An antibody Fv against a trafficking protein particle complex subunit

The target was a subunit of the trafficking protein particle complex from Apocrita, the wasps, bees and ants. The site lay mainly on its C-terminal tail and on nearby helices and loops.

Target sequence: MTIHNLYIFSKTGTLLYYAEWNRLNKSGITKEEEAKLMYGMLFSIKSFVSKISPLDPKEGFLYYKTSKYTLHYFETPSGLKFVLNTDNASQNARELLQQLYREVYLEYVVKNPLCQLNEPIQSELFKMKVDELFKKSPLFLSRSL

Starting Fv: VH: QVQLQESGPGLVKPSETLSLTCTVSGFISDTEYWHWVRQAPGKGLEWLGVIGYRGLPVYNTPFTSRLTISVDTSKNQFSLKLSSVTAADTAVYYCARNTLDDDLHWGQGTLVTVSS VL: EIVLTQSPDFQSVTPKEKVTITCRASQSVNKNLHWYQQKPDQSPKLLIKHASTLASGIPSRFSGSGSGTDFTLTINSLEAEDAATYYCQQGGSIPLTFGQGTKLEIK

Predicted structure:
Amino acid sequence: MTIHNLYIFSKTGTLLYYAEWNRLNKSGITKEEEAKLMYGMLFSIKSFVSKISPLDPKEGFLYYKTSKYTLHYFETPSGLKFVLNTDNASQNARELLQQLYREVYLEYVVKNPLCQLNEPIQSELFKMKVDELFKKSPLFLSRSL
Amino acid sequence: QVQLQESGPGLVKPSETLSLTCTVSGFISDTEYWHWVRQAPGKGLEWLGVIGYRGLPVYNTPFTSRLTISVDTSKNQFSLKLSSVTAADTAVYYCARNTLDDDLHWGQGTLVTVSS
Amino acid sequence: EIVLTQSPDFQSVTPKEKVTITCRASQSVNKNLHWYQQKPDQSPKLLIKHASTLASGIPSRFSGSGSGTDFTLTINSLEAEDAATYYCQQGGSIPLTFGQGTKLEIK
């Protein structure tokens, strides 16, 4: 099972954080361009899913799956958006994103008086804690048993 | 030296829940991964699932509806519960501990027989 | 699910000979293929990790090679204590899977 990369977007589409652990297929465009494409795609999917939902519109987009990978999506009530790309064998990826929000984002961004919300996260402590969370997850990169 | 010991009933009736505990010498930390693996008599190894300290369990696909893996850090234990067992669940059950540094240790295994 | 197929299922071998066991994966696992030894009534023991890295405390007569789908475990001079069942295991995709095993006996 493989965790590829992570995006965190503000409610307005600003890329707050990007991490990459296992990505062999480079897009050939800048990270800023890639983030804009990702956010635009997410916005379009959310709109489409909302319009055709047979249920309450607020129960929106969770993930999409291709033949090669799955994009997992988690949005907070405040509009903060977490995107995790994995292979198609992942379990509990949404729950891992919720854990990232509660244990890392809230603790090291929101509760940090030196961090500006809705601006790119530049804290090395935050980066270290994100990396620790993902590397300690059973969903992380292959290892012997 | 890390030591792991499986414990639980050796005999379980069909349709009931198989419940096992693995006790770890020392402490349970967030750098460790605990697996359950089983081996039916005379057969090969079958991975059941894995859990980390405060992480989410990950299960082998056929077991996702019947299997629960949990950890109790206050007791240095992690547990397996497998519901609705049949004779096909008869096996030696192993716990195993691995780390970020790929330092793998196995328990000695415990035989669980599912029989009326 | 990635199926691992070992060959042979069984081999009877004279001491001091070279032994080769193969493992074929149904899909690429890159280097995420590991080898275990299991003696009767014992837990499995890790021999080779990541296709070719010898695990701690394992004699140098054991070696591994391969990448992608085709992997080999080699014992360069078989010792009597090497009589066991050998398993490959992939860690590249959930669920983690093992090969069916290769039983080695000493003639």

Residues are numbered sequentially along each chain, not by an antibody scheme. Binder residues are marked heavy or light, and the rest are the target's. All structures and binding outcomes were computed, and none was checked by experiment.

Due to heavy Val50Met in CDR-H2, the predicted interaction was undermined. Neither this variant nor the starting Fv could be placed reliably on the target, so no contact explained the difference. The start remained the parent sequence.

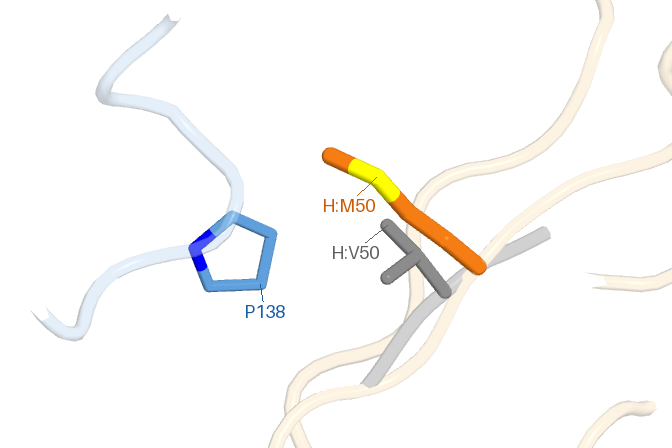
Heavy Val50Met beside target Pro138, with the old side chain gray, the new one orange and the target blue. The close-ups each come from a single predicted structure, whose polar contacts are dashed; some don't hold up in repeat predictions, and the text doesn't count them.

In the heavy Arg54Lys/Pro57Thr variant, the binder's predicted hold was far stronger. A defined pose emerged, with both CDR-H2 positions engaged. Heavy Lys54 made a salt bridge with Glu103 and a backbone hydrogen bond to Gln99, while heavy Thr57 bonded to Asn92 through backbone and side chain. Replacing proline frees a backbone amide, which may have helped, although the swaps were not tested separately. This became the parent sequence.

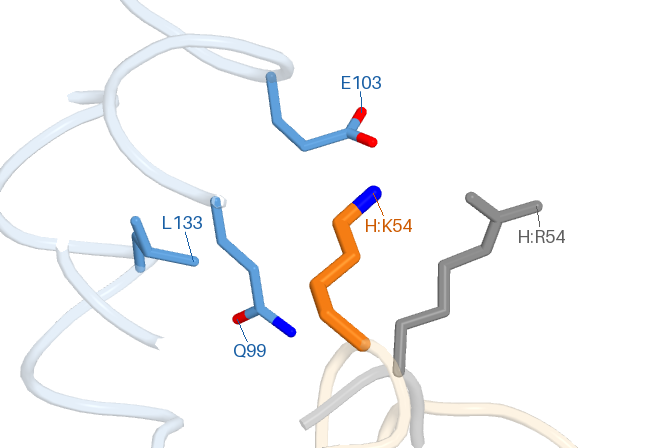
Heavy Arg54Lys with target Gln99, Glu103 and Leu133.

When introduced into this binder, heavy Lys54Ser/Asn98Ser severely impaired predicted binding. The pose became uncertain. Serine could not replace the charge that heavy Lys54 had offered Glu103, and in CDR-H3 it was perhaps too short to reproduce the hydrogen bond from heavy Asn98 to Ser144. Either loss could have been responsible.

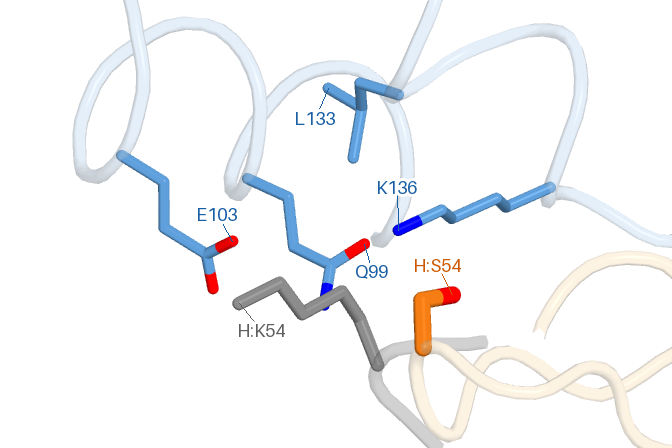
Heavy Lys54Ser with target Gln99, Glu103, Leu133 and Lys136.

When light Ser93Phe was introduced, the modelled complex was tighter. In CDR-L3, the serine had only grazed Met1 and Leu141, whereas the phenyl ring rested against Met1, a good nonpolar partner for it. Heavy Asn98 also moved its hydrogen bond from Ser144 to the backbone of Leu145, so the benefit may not have been purely local. The swap was carried forward.

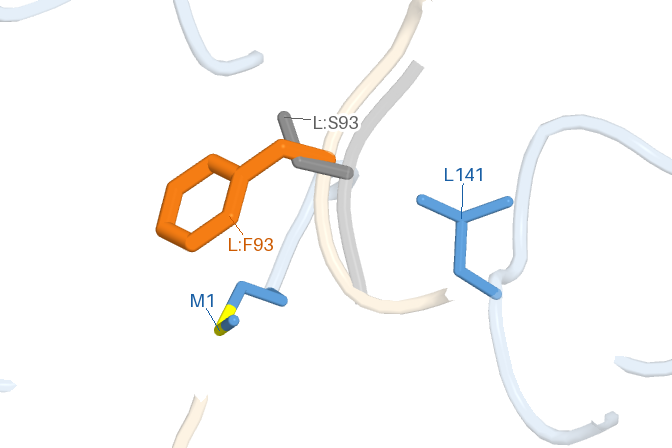
Light Ser93Phe with target Met1 and Leu141.

Due to heavy Thr31Tyr/Thr57Ala, the computed interaction was weakened. In CDR-H1, heavy Tyr31 kept the threonine's contact with Lys136 and added a hydrogen bond to it. Heavy Ala57 retained the backbone bond to Asn92 but lacked the hydroxyl for the side-chain bond, and heavy Val58 gained contact with Gln91. This pair alone could not show which swap was costly.

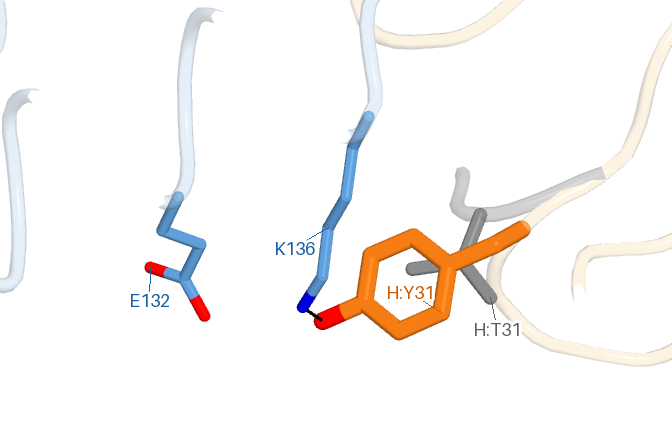
Heavy Thr31Tyr with target Glu132 and Lys136.

In the heavy Thr31Glu/Val50Asn variant, the predicted hold was much weaker. Yet heavy Glu31 formed a salt bridge with Lys136, light Ile94 gained contact with Leu139, and heavy Asn50 brushed Pro138 as lightly as the valine had. These contacts did not account for the drop, though partly burying a polar amide in place of valine might have contributed.

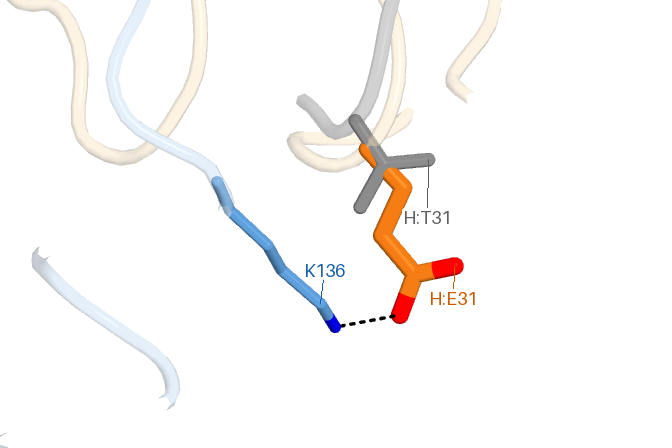
Heavy Thr31Glu with target Lys136.

Introduced together, heavy Asp102Glu/light Gly91Ile greatly impaired predicted binding. No dependable pose remained. In the parent sequence, heavy Asp102 of CDR-H3 lay against Arg143 and Ser144, hydrogen bonding to the serine's backbone and side chain, while light Gly91 of CDR-L3 skimmed Leu141, Arg143 and Ser144. A longer acid could have spoiled that geometry, or isoleucine could have crowded the tail.

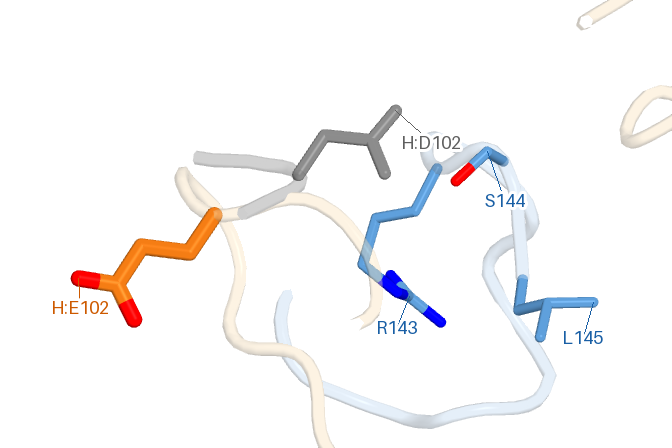
Heavy Asp102Glu, laid onto the parent sequence's pose, with target Arg143, Ser144 and Leu145.

When heavy Thr31Tyr was introduced alone, the modelled complex was far weaker. The tyrosine again touched Lys136 and added a hydrogen bond to it, so the contacts gave no reason for the loss. This swap was evidently harmful in itself, and the earlier pair had fared less badly, which argued against blaming heavy Ala57 there.

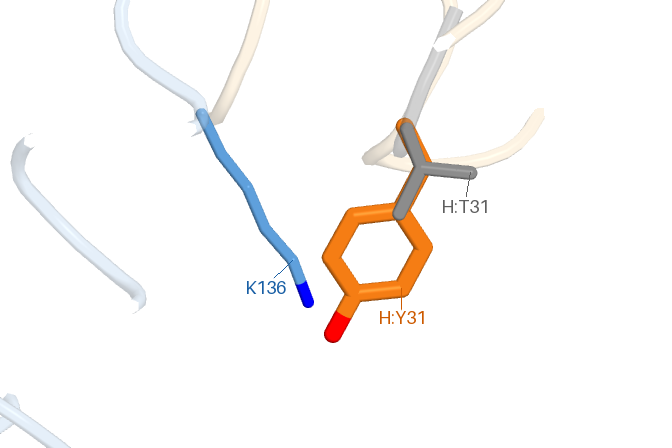
Heavy Thr31Tyr with target Lys136.

Due to heavy Tyr53Trp/light Gly91Leu, the predicted interaction was badly undermined. The Fv no longer had a well-defined position. Heavy Tyr53 of CDR-H2 had leaned on Leu133 and Lys136, where an indole may have fitted poorly. Once again a bulky replacement for light Gly91 accompanied a lost pose, which suggested crowding without isolating it.

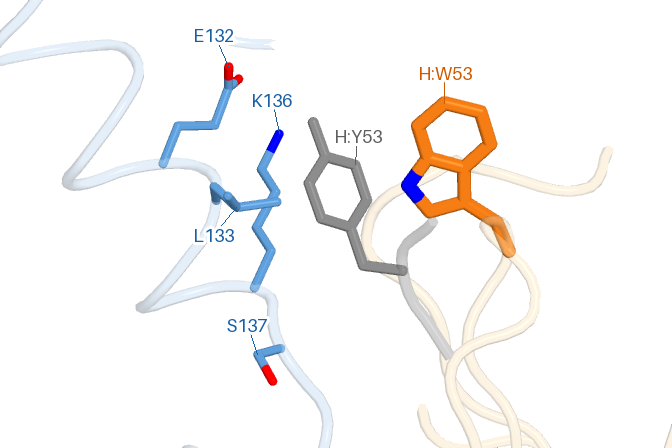
Heavy Tyr53Trp, laid onto the parent sequence's pose, with target Glu132, Leu133, Lys136 and Ser137.

In the light His50Trp/Gln89Met variant, the computed hold was far weaker, and the placement was unreliable. Light His50 of CDR-L2 had rested against Arg143, and light Gln89 of CDR-L3 had hydrogen bonded to the Ser144 backbone. Methionine lacks the amide for that bond, and tryptophan may have been too large beside the arginine.

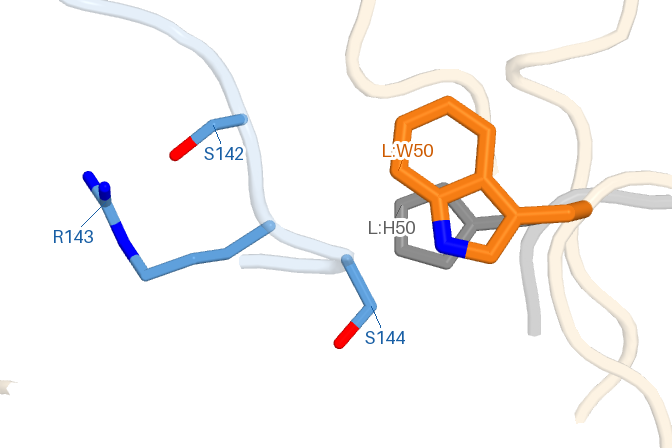
Light His50Trp, laid onto the parent sequence's pose, with target Ser142, Arg143 and Ser144.

When put into the parent sequence, heavy Lys54Asp/Asp102Gly sharply impaired predicted binding. No clear binding mode survived. The first swap placed an acid where lysine had paired with Glu103, and the second removed the side chain that had held Ser144. Attachment to both helix and tail probably suffered.

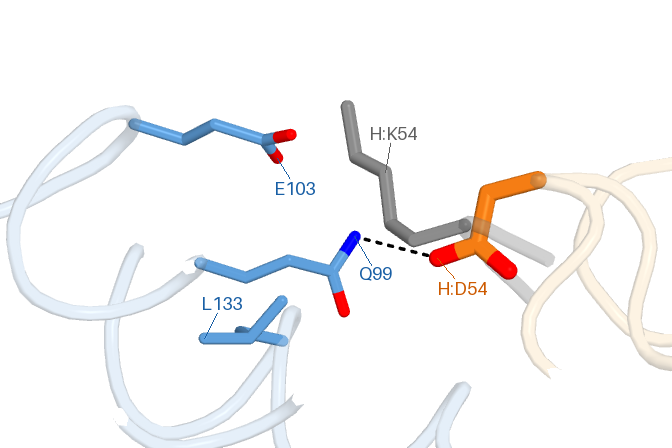
Heavy Lys54Asp with target Gln99, Glu103 and Leu133.

When heavy Thr57Gln was introduced, the modelled complex was much weaker. Glutamine found no lasting partner on the target, and the threonine's bonds to Asn92 disappeared. Heavy Leu56 also left Asn92 and settled against Leu96 and Gln99, while heavy Val50 pressed on Pro138. The longer side chain seemingly shifted CDR-H2, and the new packing did not compensate.

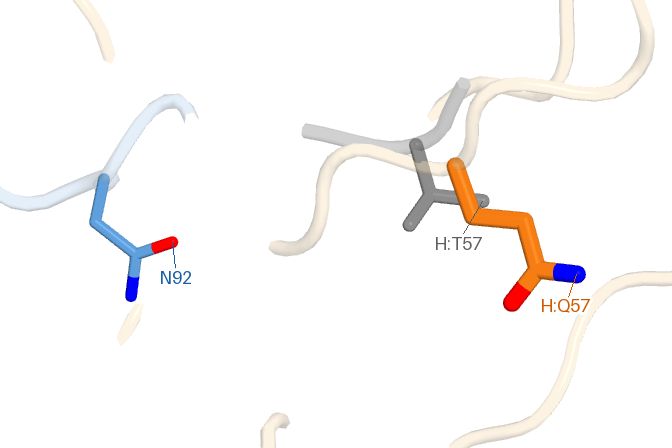
Heavy Thr57Gln with target Asn92.

Due to heavy Tyr33Asn/Lys54Arg, the predicted interaction was reinforced. In CDR-H1, heavy Asn33 stayed against Pro138 and Arg143 but gave up the tyrosine's packing and hydrogen bond with Lys136. Heavy Arg54, the starting residue, kept the bonds to Gln99 and Glu103 and added packing against Gln99 and Leu133, although its charge came close to that of Lys136. Heavy Asp30 now formed a salt bridge with that lysine, possibly easing the repulsion, and the heavy Thr31 backbone bonded to Arg143. Heavy Tyr53 let go of Leu133 and Lys136, as heavy Val58 did of Pro138. The gain could not be assigned to either swap, and both were kept.

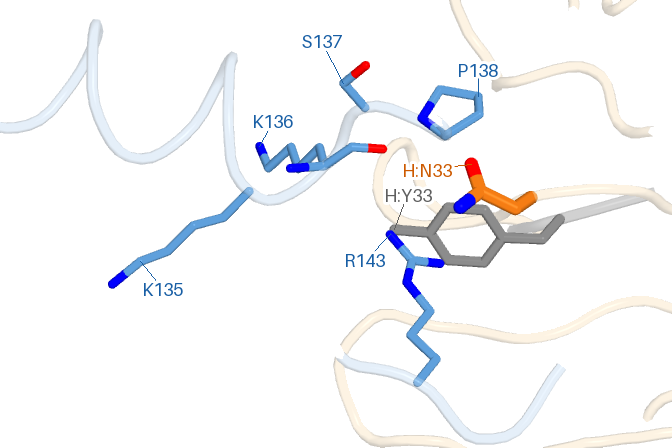
Heavy Tyr33Asn with target Lys135, Lys136, Ser137, Pro138 and Arg143.

In the heavy Leu56Trp/Leu104Tyr variant, the predicted hold was far weaker, and no trustworthy pose was found. Heavy Leu56 had nestled among Asn92, Glu95, Leu96, Pro138 and Leu139, while heavy Leu104 of CDR-H3 had met the terminal Leu145. A large aromatic ring probably overfilled one or both spaces.

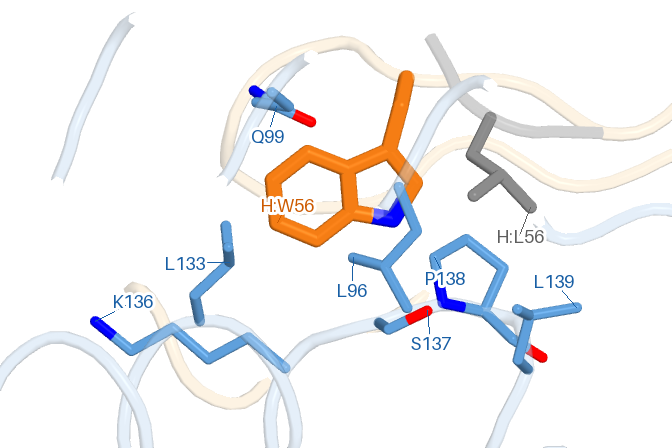
Heavy Leu56Trp with target Leu96, Gln99, Leu133 and Lys136 through Leu139.

The best design overall was therefore the heavy Tyr33Asn/Lys54Arg variant, which had a well-defined interface and was predicted to bind far better than the start. Its net changes were heavy Tyr33Asn/Pro57Thr and light Ser93Phe.

Final Fv: VH: QVQLQESGPGLVKPSETLSLTCTVSGFISDTENWHWVRQAPGKGLEWLGVIGYRGLTVYNTPFTSRLTISVDTSKNQFSLKLSSVTAADTAVYYCARNTLDDDLHWGQGTLVTVSS VL: EIVLTQSPDFQSVTPKEKVTITCRASQSVNKNLHWYQQKPDQSPKLLIKHASTLASGIPSRFSGSGSGTDFTLTINSLEAEDAATYYCQQGGFIPLTFGQGTKLEIK

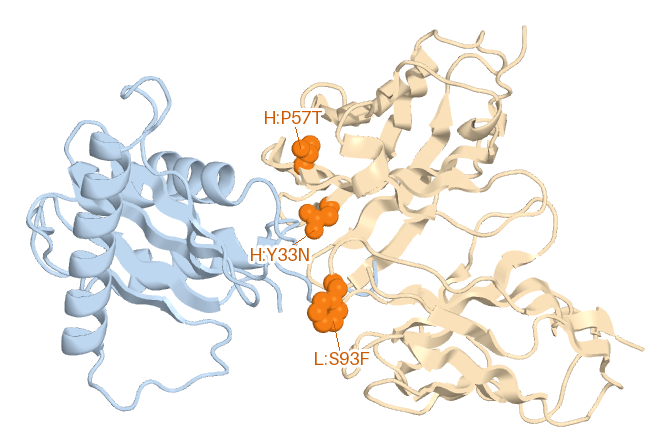
The whole final complex, with the target pale blue, the binder pale orange and side chains that differ from the start as orange spheres.

The predictions favored a binder that held the helical face and the tail together. On the helical side, they favored a long basic residue at heavy 54 facing Glu103, leucine at heavy 56, and a small residue such as threonine at heavy 57 that preserved the backbone bond to Asn92. In the best design, heavy Asp30 paired with Lys136, and compact heavy Asn33 accompanied heavy Arg54. Along the tail, heavy Asn98 and Asp102 and light His34 and Gln89 supplied polar partners for Ser144, while heavy His35, Leu104 and Trp106 and light Leu96 surrounded Leu145. Phenylalanine was preferred to serine at light 93, although its Met1 contact was not evident in the final model.

The predictions most clearly disfavored tyrosine at heavy 31, glutamine at heavy 57 and, in the starting background, methionine at heavy 50. Paired swaps argued less directly against losing the positive charge at heavy 54, altering the polar partners of Ser144, or adding bulk at light 50 and 91 or heavy 53, 56 and 104. An extra hydrogen bond or salt bridge to Lys136 was no guarantee of better predicted binding.